# Varying an antibody against a CDGSH iron-binding domain

The target is a bacterial iron-binding zinc finger CDGSH type domain-containing protein.

Target sequence: MAGQSPNPSATALTGPTTSTGKSSPARTRPLNAVTLTSATGVTIYDDRSRCAHSGNCTDNLASVFRMGTEPWIDARGAPVADVIRVVKTCPSGALSYTTEAGGEPEEGKRGPRVTVAVDAPYHTRGVQIVSGDGEPYDLRERQTLCRCGGSRNKPFCDGTHWYIGFKHQMGDANSKK

Starting antibody Fv, numbered sequentially along each chain: VH: EVQLVESGGGLVQPGGSLRLSCAASEFTLSTYFMSWVRQAPGKGLEWVSVINPGDRTFYADSVKGRFTISRDSSKNTLYLQMNSLRAEDTAVYYCARDEPRSLFTYWGQGTLVTVSS VL: DIQMTQPPSPLFASVGDRVTITCRASQSVGKNVAWYQQKPGKAPKLLIYKASKLLSGVPSRFSGSGSETEFTLTISSLQPDDFATYYCQQHYDYQLTFGQGTKVEIK

A model of the two together, with the target as the first chain:
């Protein structure tokens, strides 16, 4: 009915970014949870292990990102340009896309950035994350890093900050919860 | 169609234990936040507990230390272990799919737990 | 905890009436209020989130509005299927709270 859900593994493995460095299997395992939803001109990738639970997708394009419907993504629900625009607002890169022209293009050269958003994980853009043993995680244009200390997918945010009531209070890391 | 089916409710004495189950179909339970929400007879709704895809768990203060939420990904099933039950735990217990920022889109039909002497 | 307060039940109405149900939060929750419908013996059904966003499949006669501390659910022309209890819920804070419910009954 809604779009393309005949086979969950049919076209899955070409994500919008690829790492040229070594990765340990543990650091790349979130990619095997990717769900693809395709329509004319765009394929949307949904990696729920990286979702920071911002709600940007459902809030800003409900015709595509349909809370309470399965499958919850209908790539035909809006023009391709609107789909791309809203996917790019996903802070963690849990949502990403490809087109027939290829993967997600870089937005031109901008310096790497870490943004400390209110009551939220660290938002990174263009930052390489490297493990303590020197191995890089897969590079993604948009990533979120655990700030609250509670994520079960460290170094990445998994939405725990919401459920523990994390608040943006500098110098108050030992405050009671 | 997405379905959630609870089971395991029943009559139990105060201080007793029950384990509730919630079987999911038409979606992979382990990739979603899943919650238990309860409703005492004739009363409103009360959130009880949630588990995230990474098995991080959270509880309402009224049940913390007594209830344990868990899941079995191989059976696509959510559980609620309820220990040290009290009369005020009497309610219909619903499992629900918990969307970002704690919105409950799919619910089971509920299972009644009665805690009575 | 953020307390959500709904008017006393029941609210009596006739088919065809415009019905408005209110909900007050004890502190500002922005637009983070959801509305659920529950019929006897059934699980609740999510209708609206973020104060005004209608879920797919919910009839267009339902609408929501409000922000900060005052919220309303409106049924523009009540249908027989709409006699039910309606709950508001804040989804601003992780300590989730629901209103006590407002039952819409036949006049």

All structures and binding outcomes here are computed predictions, not measurements.

## Variant 1

Problem: Heavy-chain R to H at position 101 and T to E at position 105: good idea or bad idea for binding?

Solution: Bad idea; predicted binding drops below that of the template (the best design so far), which stays. Heavy-chain R101 forms a salt bridge with target D59 and lies against target W162, while heavy-chain T105 touches target M67 and G68. The variant cannot be placed reliably, but histidine may be too short and weakly charged to replace that bridge.

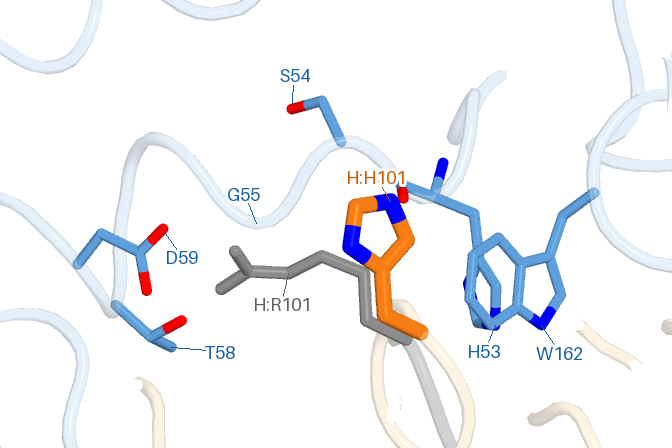
Heavy-chain R to H at position 101 with target D59 and W162; in close-ups, old side chains are gray, new ones orange and target residues blue. These views use one predicted model apiece and draw its polar contacts as dashes; the text goes by what most predictions agree on, which may be fewer bonds.

## Variant 2

Problem: How should heavy-chain L to M at position 103, with light-chain K to N at position 53, rank against the template?

Solution: About level in predicted binding, so neither is kept. Methionine preserves leucine's hydrophobic contact with target M67. Light-chain K53 hydrogen-bonds to the backbone of target D59, whereas asparagine only grazes target T58 and D59. A new contact between light-chain Y49 and target T58 may compensate.

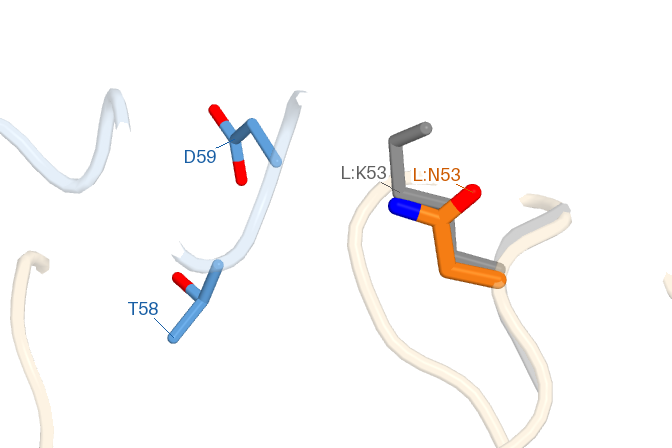
Light-chain K to N at position 53, with target T58 and D59.

## Variant 3

Problem: Do heavy-chain V to F at position 50 and L to F at position 103 compromise recognition of the target?

Solution: Yes, predicted recognition suffers, and both are dropped. Heavy-chain V50 rests against target Y163, and heavy-chain L103 against target M67. Either ring might crowd an existing fit, though no dependable structure emerges to show it.

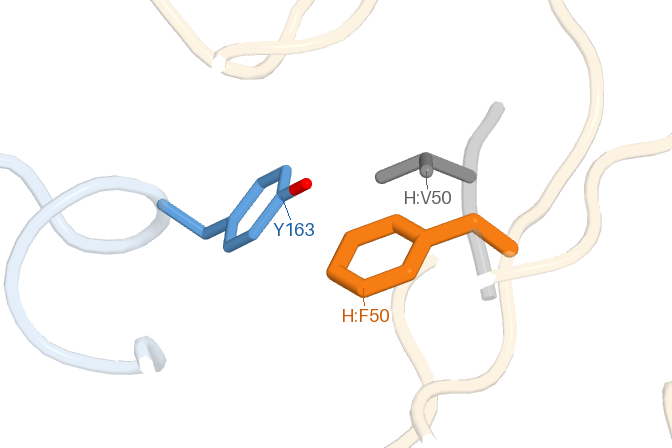
Heavy-chain V to F at position 50, with target Y163.

## Variant 4

Problem: How do light-chain K to N at position 53 and Q to P at position 95 affect the bound state?

Solution: The modelled bound state is stabilised, making this the template. Asparagine again gives up the hydrogen bond to target D59, and neither residue at position 95 steadily contacts the target. Elsewhere, heavy-chain W47 meets target Y163, and heavy-chain N52 and R101 gain hydrogen bonds to the backbones of target D158 and S54, respectively. Proline may reshape its loop helpfully, but it is never tested alone.

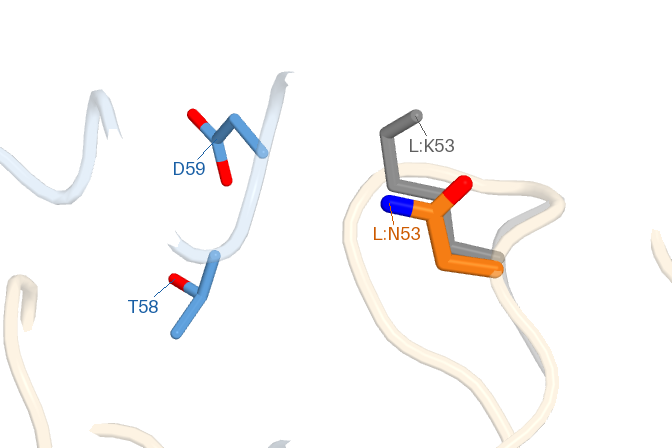
Light-chain K to N at position 53, with target T58 and D59.

## Variant 5

Problem: How would heavy-chain D to V at position 55 and light-chain Y to F at position 94 alter the interaction?

Solution: Its predicted strength hardly moves, and the template stays. Both aspartate and valine merely brush target R152. Phenylalanine keeps tyrosine's contact with target Y163, suggesting that the ring matters more than the hydroxyl.

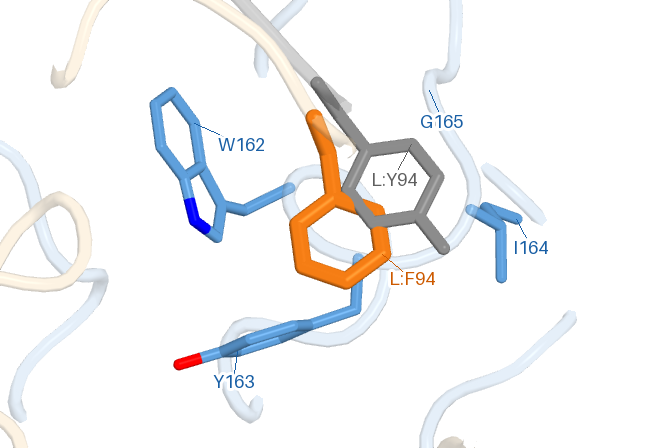
Light-chain Y to F at position 94, with target Y163 and I164.

## Variant 6

Problem: Are heavy-chain D to E at position 98 and T to A at position 105 a good idea?

Solution: No; predicted binding drops sharply, and both are discarded. Heavy-chain D98 hydrogen-bonds to target Y163, and the longer glutamate may misplace the same charge. Alanine offers target M67 and G68 less surface than threonine. With the variant's placement uncertain, both explanations are tentative.

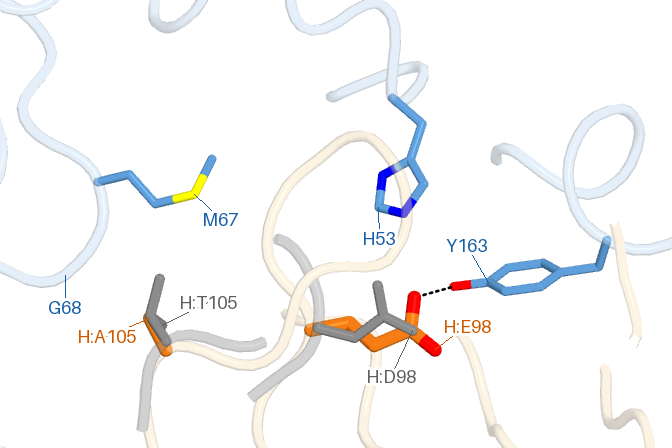
Heavy-chain D to E at position 98 and T to A at position 105, with target M67, G68 and Y163.

## Variant 7

Problem: Where should light-chain L to F at position 55 rank?

Solution: Below the template in predicted binding, so leucine stays. It sits against target M67. Phenylalanine is also hydrophobic, but its rigid ring may fit this template less well; the model settles on no clear arrangement.

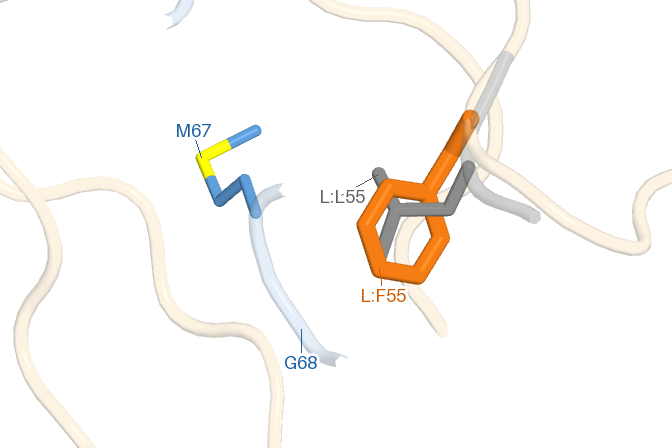
Light-chain L to F at position 55, with target M67 and G68.

## Variant 8

Problem: Do heavy-chain G to A at position 54 and light-chain H to N at position 91 compromise recognition?

Solution: No, predicted recognition improves, and both enter the template. Glycine scarcely reaches target R152, while alanine's methyl group rests against it. Light-chain position 91 only skims target W162 before and after. The added contact is a plausible cause, though the changes are not separated.

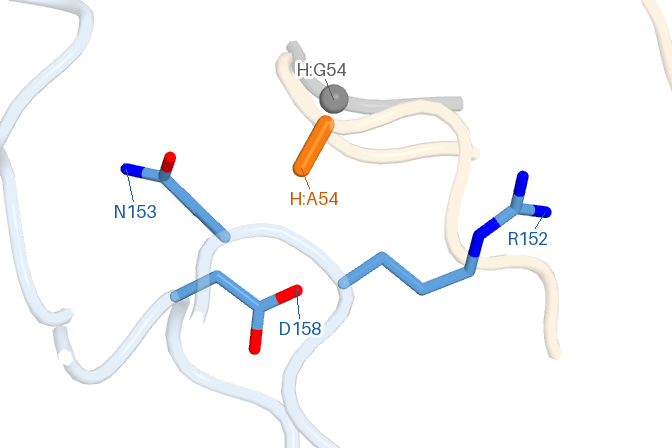
Heavy-chain G to A at position 54, with target R152, N153 and D158.

## Variant 9

Problem: What does heavy-chain F to I at position 58 do to the bound state?

Solution: It is predicted to stabilise it, and isoleucine is carried forward. Phenylalanine touches target T160, Y163 and I164; isoleucine keeps T160 and Y163, and heavy-chain R56 now reaches target T160 too. The smaller side chain may let its neighbour settle closer.

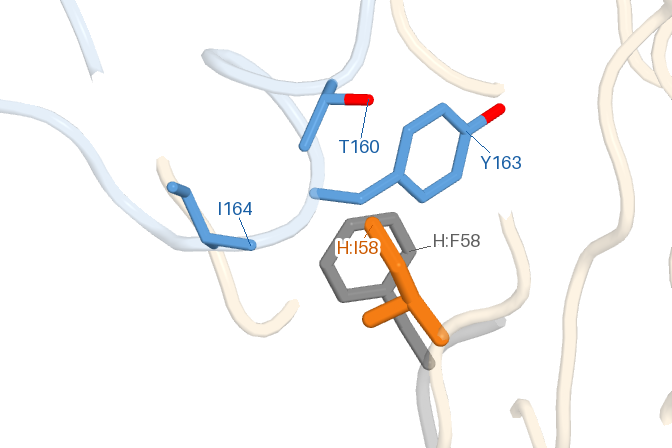
Heavy-chain F to I at position 58, with target T160, Y163 and I164.

## Variant 10

Problem: How would heavy-chain E to M at position 26 and N to H at position 52 alter the interaction?

Solution: They would greatly weaken it in the model, so neither is kept. Position 26 makes no lasting target contact either way. Heavy-chain N52 hydrogen-bonds to both the side chain and backbone of target D158; histidine keeps only the backbone bond. Heavy-chain W47, R56 and I58 also lose contacts, suggesting that the ring disturbs its surroundings.

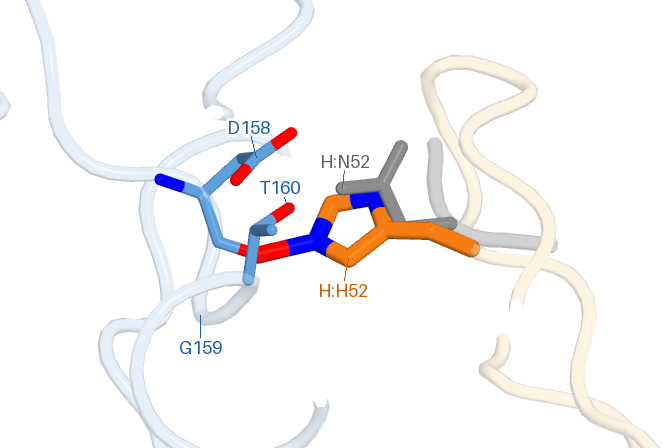
Heavy-chain N to H at position 52, with target D158, G159 and T160.

## Variant 11

Problem: Heavy-chain T to S at position 28 and A to Y at position 54: good idea or bad?

Solution: Good idea; predicted affinity rises, and this becomes the template. Serine adds only a faint touch on target N32. Alanine contacts target R152 and D158, while tyrosine extends to target S49 and N153 as well, hydrogen-bonding to N153 and the S49 backbone. A broad ring with a polar tip seems well suited to this polar patch.

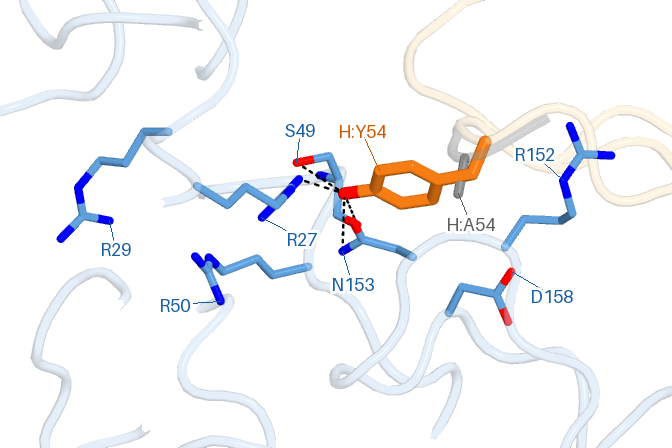
Heavy-chain A to Y at position 54, with target S49, R152, N153 and D158.

## Variant 12

Problem: How should heavy-chain R to P at position 56, with I to T at position 58, be ranked?

Solution: Level with the template in predicted binding, so both are set aside. Proline loses arginine's hydrogen bond to the target G150 backbone and its contact with target T160, but touches target R152 and D158. Threonine, branched like isoleucine, still meets target Y163. Heavy-chain N52 and Y54 lose hydrogen bonds too, so the contacts do not readily explain the tie.

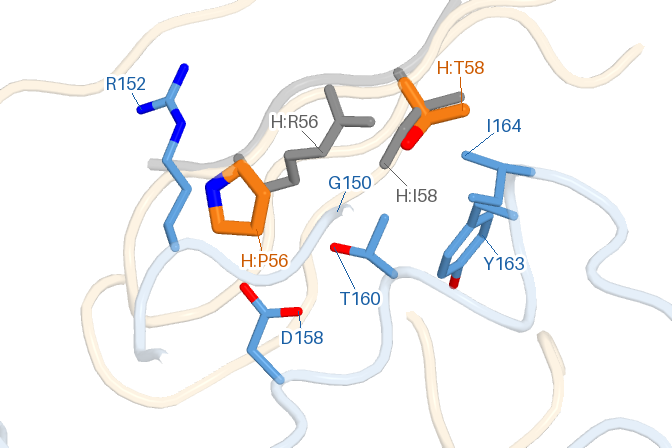
Heavy-chain R to P at position 56 and I to T at position 58, with target G150, R152, D158 and Y163.

## Variant 13

Problem: Do heavy-chain Y to G at position 54 and I to D at position 58 compromise recognition?

Solution: Yes, severely in the prediction, and the template stands. Glycine forfeits tyrosine's network around target S49, N153 and D158, and hardly reaches target R152. Aspartate still contacts target Y163, but puts a charge against its ring. Either could be costly.

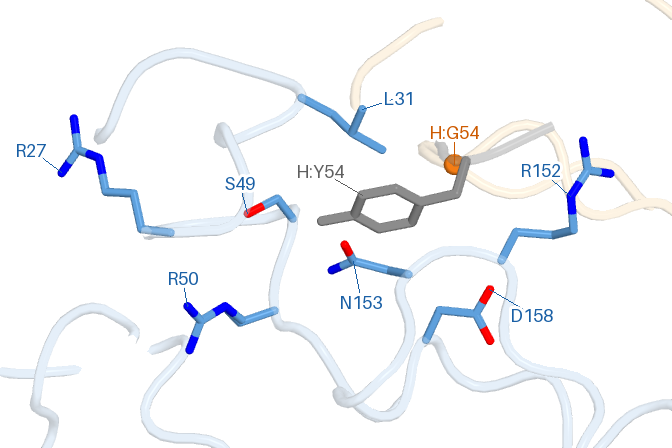
Heavy-chain Y to G at position 54, with target S49, R152, N153 and D158.

## Variant 14

Problem: What is the impact of heavy-chain R to D at position 101 and light-chain D to E at position 93 on the bound state?

Solution: The computed bound state is strongly destabilised, and both are rejected. Heavy-chain R101 hydrogen-bonds to target H53 and S54 and pairs with target D59, which aspartate would probably repel. Light-chain D93 pairs with target K167, and glutamate at least retains its charge. No trustworthy structure is available to check either effect.

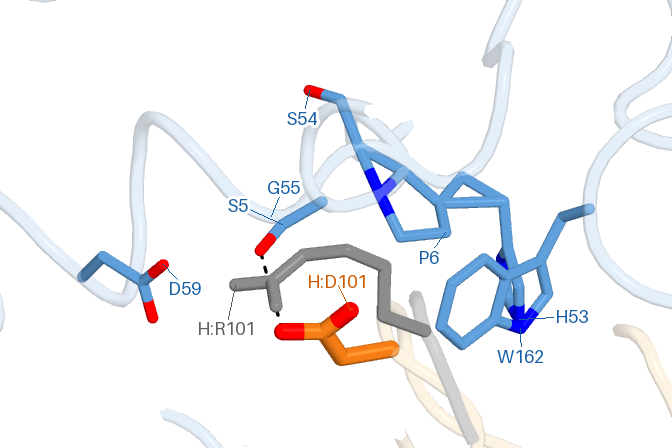
Heavy-chain R to D at position 101, with target H53, S54, D59 and W162.

## Variant 15

Problem: How would light-chain D to F at position 93 alter the interaction?

Solution: It is expected to weaken it, so aspartate stays. Phenylalanine lies against target K167 but cannot form aspartate's salt bridge, and some heavy-chain contacts shift. As the only change, it suggests that charge pairing beats nonpolar contact here.

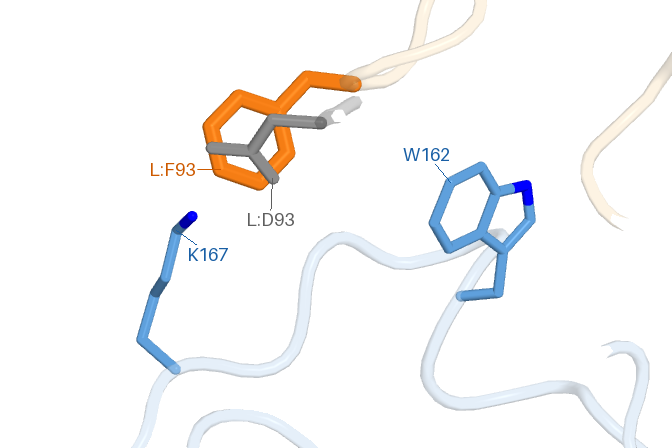
Light-chain D to F at position 93, with target W162 and K167.

## Variant 16

Problem: Are heavy-chain S to T at position 28, F to L at position 33 and P to S at position 100 a good idea?

Solution: Yes; predicted affinity rises, and all three join the template. Threonine has no steady target contact. Leucine keeps phenylalanine's contacts with target H53 and Y163, losing target G159. Serine trades proline's contact with target H53 and G55 for a hydrogen bond to H53. Heavy-chain R101 and S102 gain backbone hydrogen bonds to target Y163, perhaps because removing proline frees their loop, although no single change can be credited.

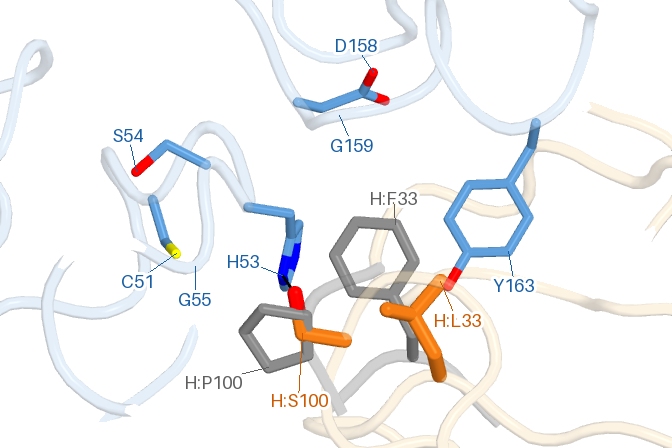
Heavy-chain F to L at position 33 and P to S at position 100, with target H53, G55, G159 and Y163.

## Variant 17

Problem: Where should heavy-chain T to K at position 31, with light-chain L to F at position 55, rank?

Solution: About level in predicted binding, leaving the template unchanged. Lysine loses threonine's marginal contact with target L31 and R48. Phenylalanine meets target M67 more fully than leucine now does, but light-chain Y49 loses its hydrogen bond to target T58. The same phenylalanine fared worse in variant 7, so its effect apparently depends on context.

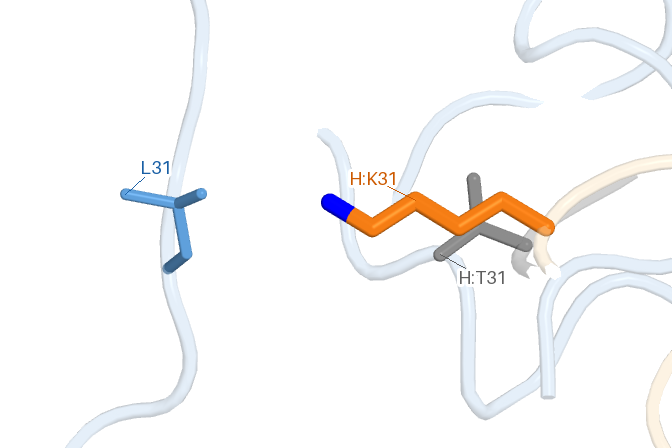
Heavy-chain T to K at position 31, with target L31.

## What this target wants

Variant 16 is the best design overall, with a confidently modelled interface and far better predicted binding than the start.

Final sequence: VH: EVQLVESGGGLVQPGGSLRLSCAASEFTLSTYLMSWVRQAPGKGLEWVSVINPYDRTIYADSVKGRFTISRDSSKNTLYLQMNSLRAEDTAVYYCARDESRSLFTYWGQGTLVTVSS VL: DIQMTQPPSPLFASVGDRVTITCRASQSVGKNVAWYQQKPGKAPKLLIYKASNLLSGVPSRFSGSGSETEFTLTISSLQPDDFATYYCQQNYDYPLTFGQGTKVEIK

It differs from the start at heavy-chain L33, Y54, I58 and S100 and light-chain N53, N91 and P95.

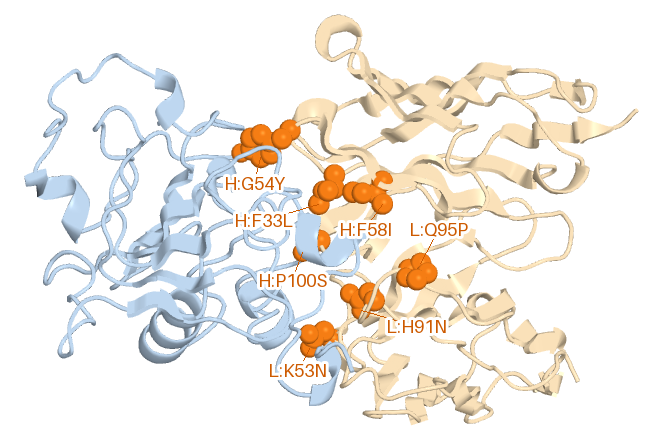
The whole final complex, with the target pale blue, the binder pale orange and side chains that differ from the start as orange spheres.

Around target Y163, the predictions favor modest hydrophobic side chains at heavy-chain positions 33, 50 and 58, a ring at light-chain position 94, and a hydrogen bond from heavy-chain D98. They favor tyrosine at heavy-chain position 54, spread across target R152, N153 and D158, with heavy-chain N52 bonding to D158 and heavy-chain S100 to target H53.

The favored designs also pair heavy-chain R101 and light-chain K50 with target D59, heavy-chain R97 with target E70, and light-chain D93 with target K167. Heavy-chain L103 and T105 cover target M67.

Avoid replacing light-chain D93 with a nonpolar ring. Less certainly, since these come from paired changes, the predictions disfavor replacing heavy-chain R101 or T105, enlarging heavy-chain V50, N52 or D98, stripping heavy-chain position 54 to glycine, and putting an acid at heavy-chain position 58.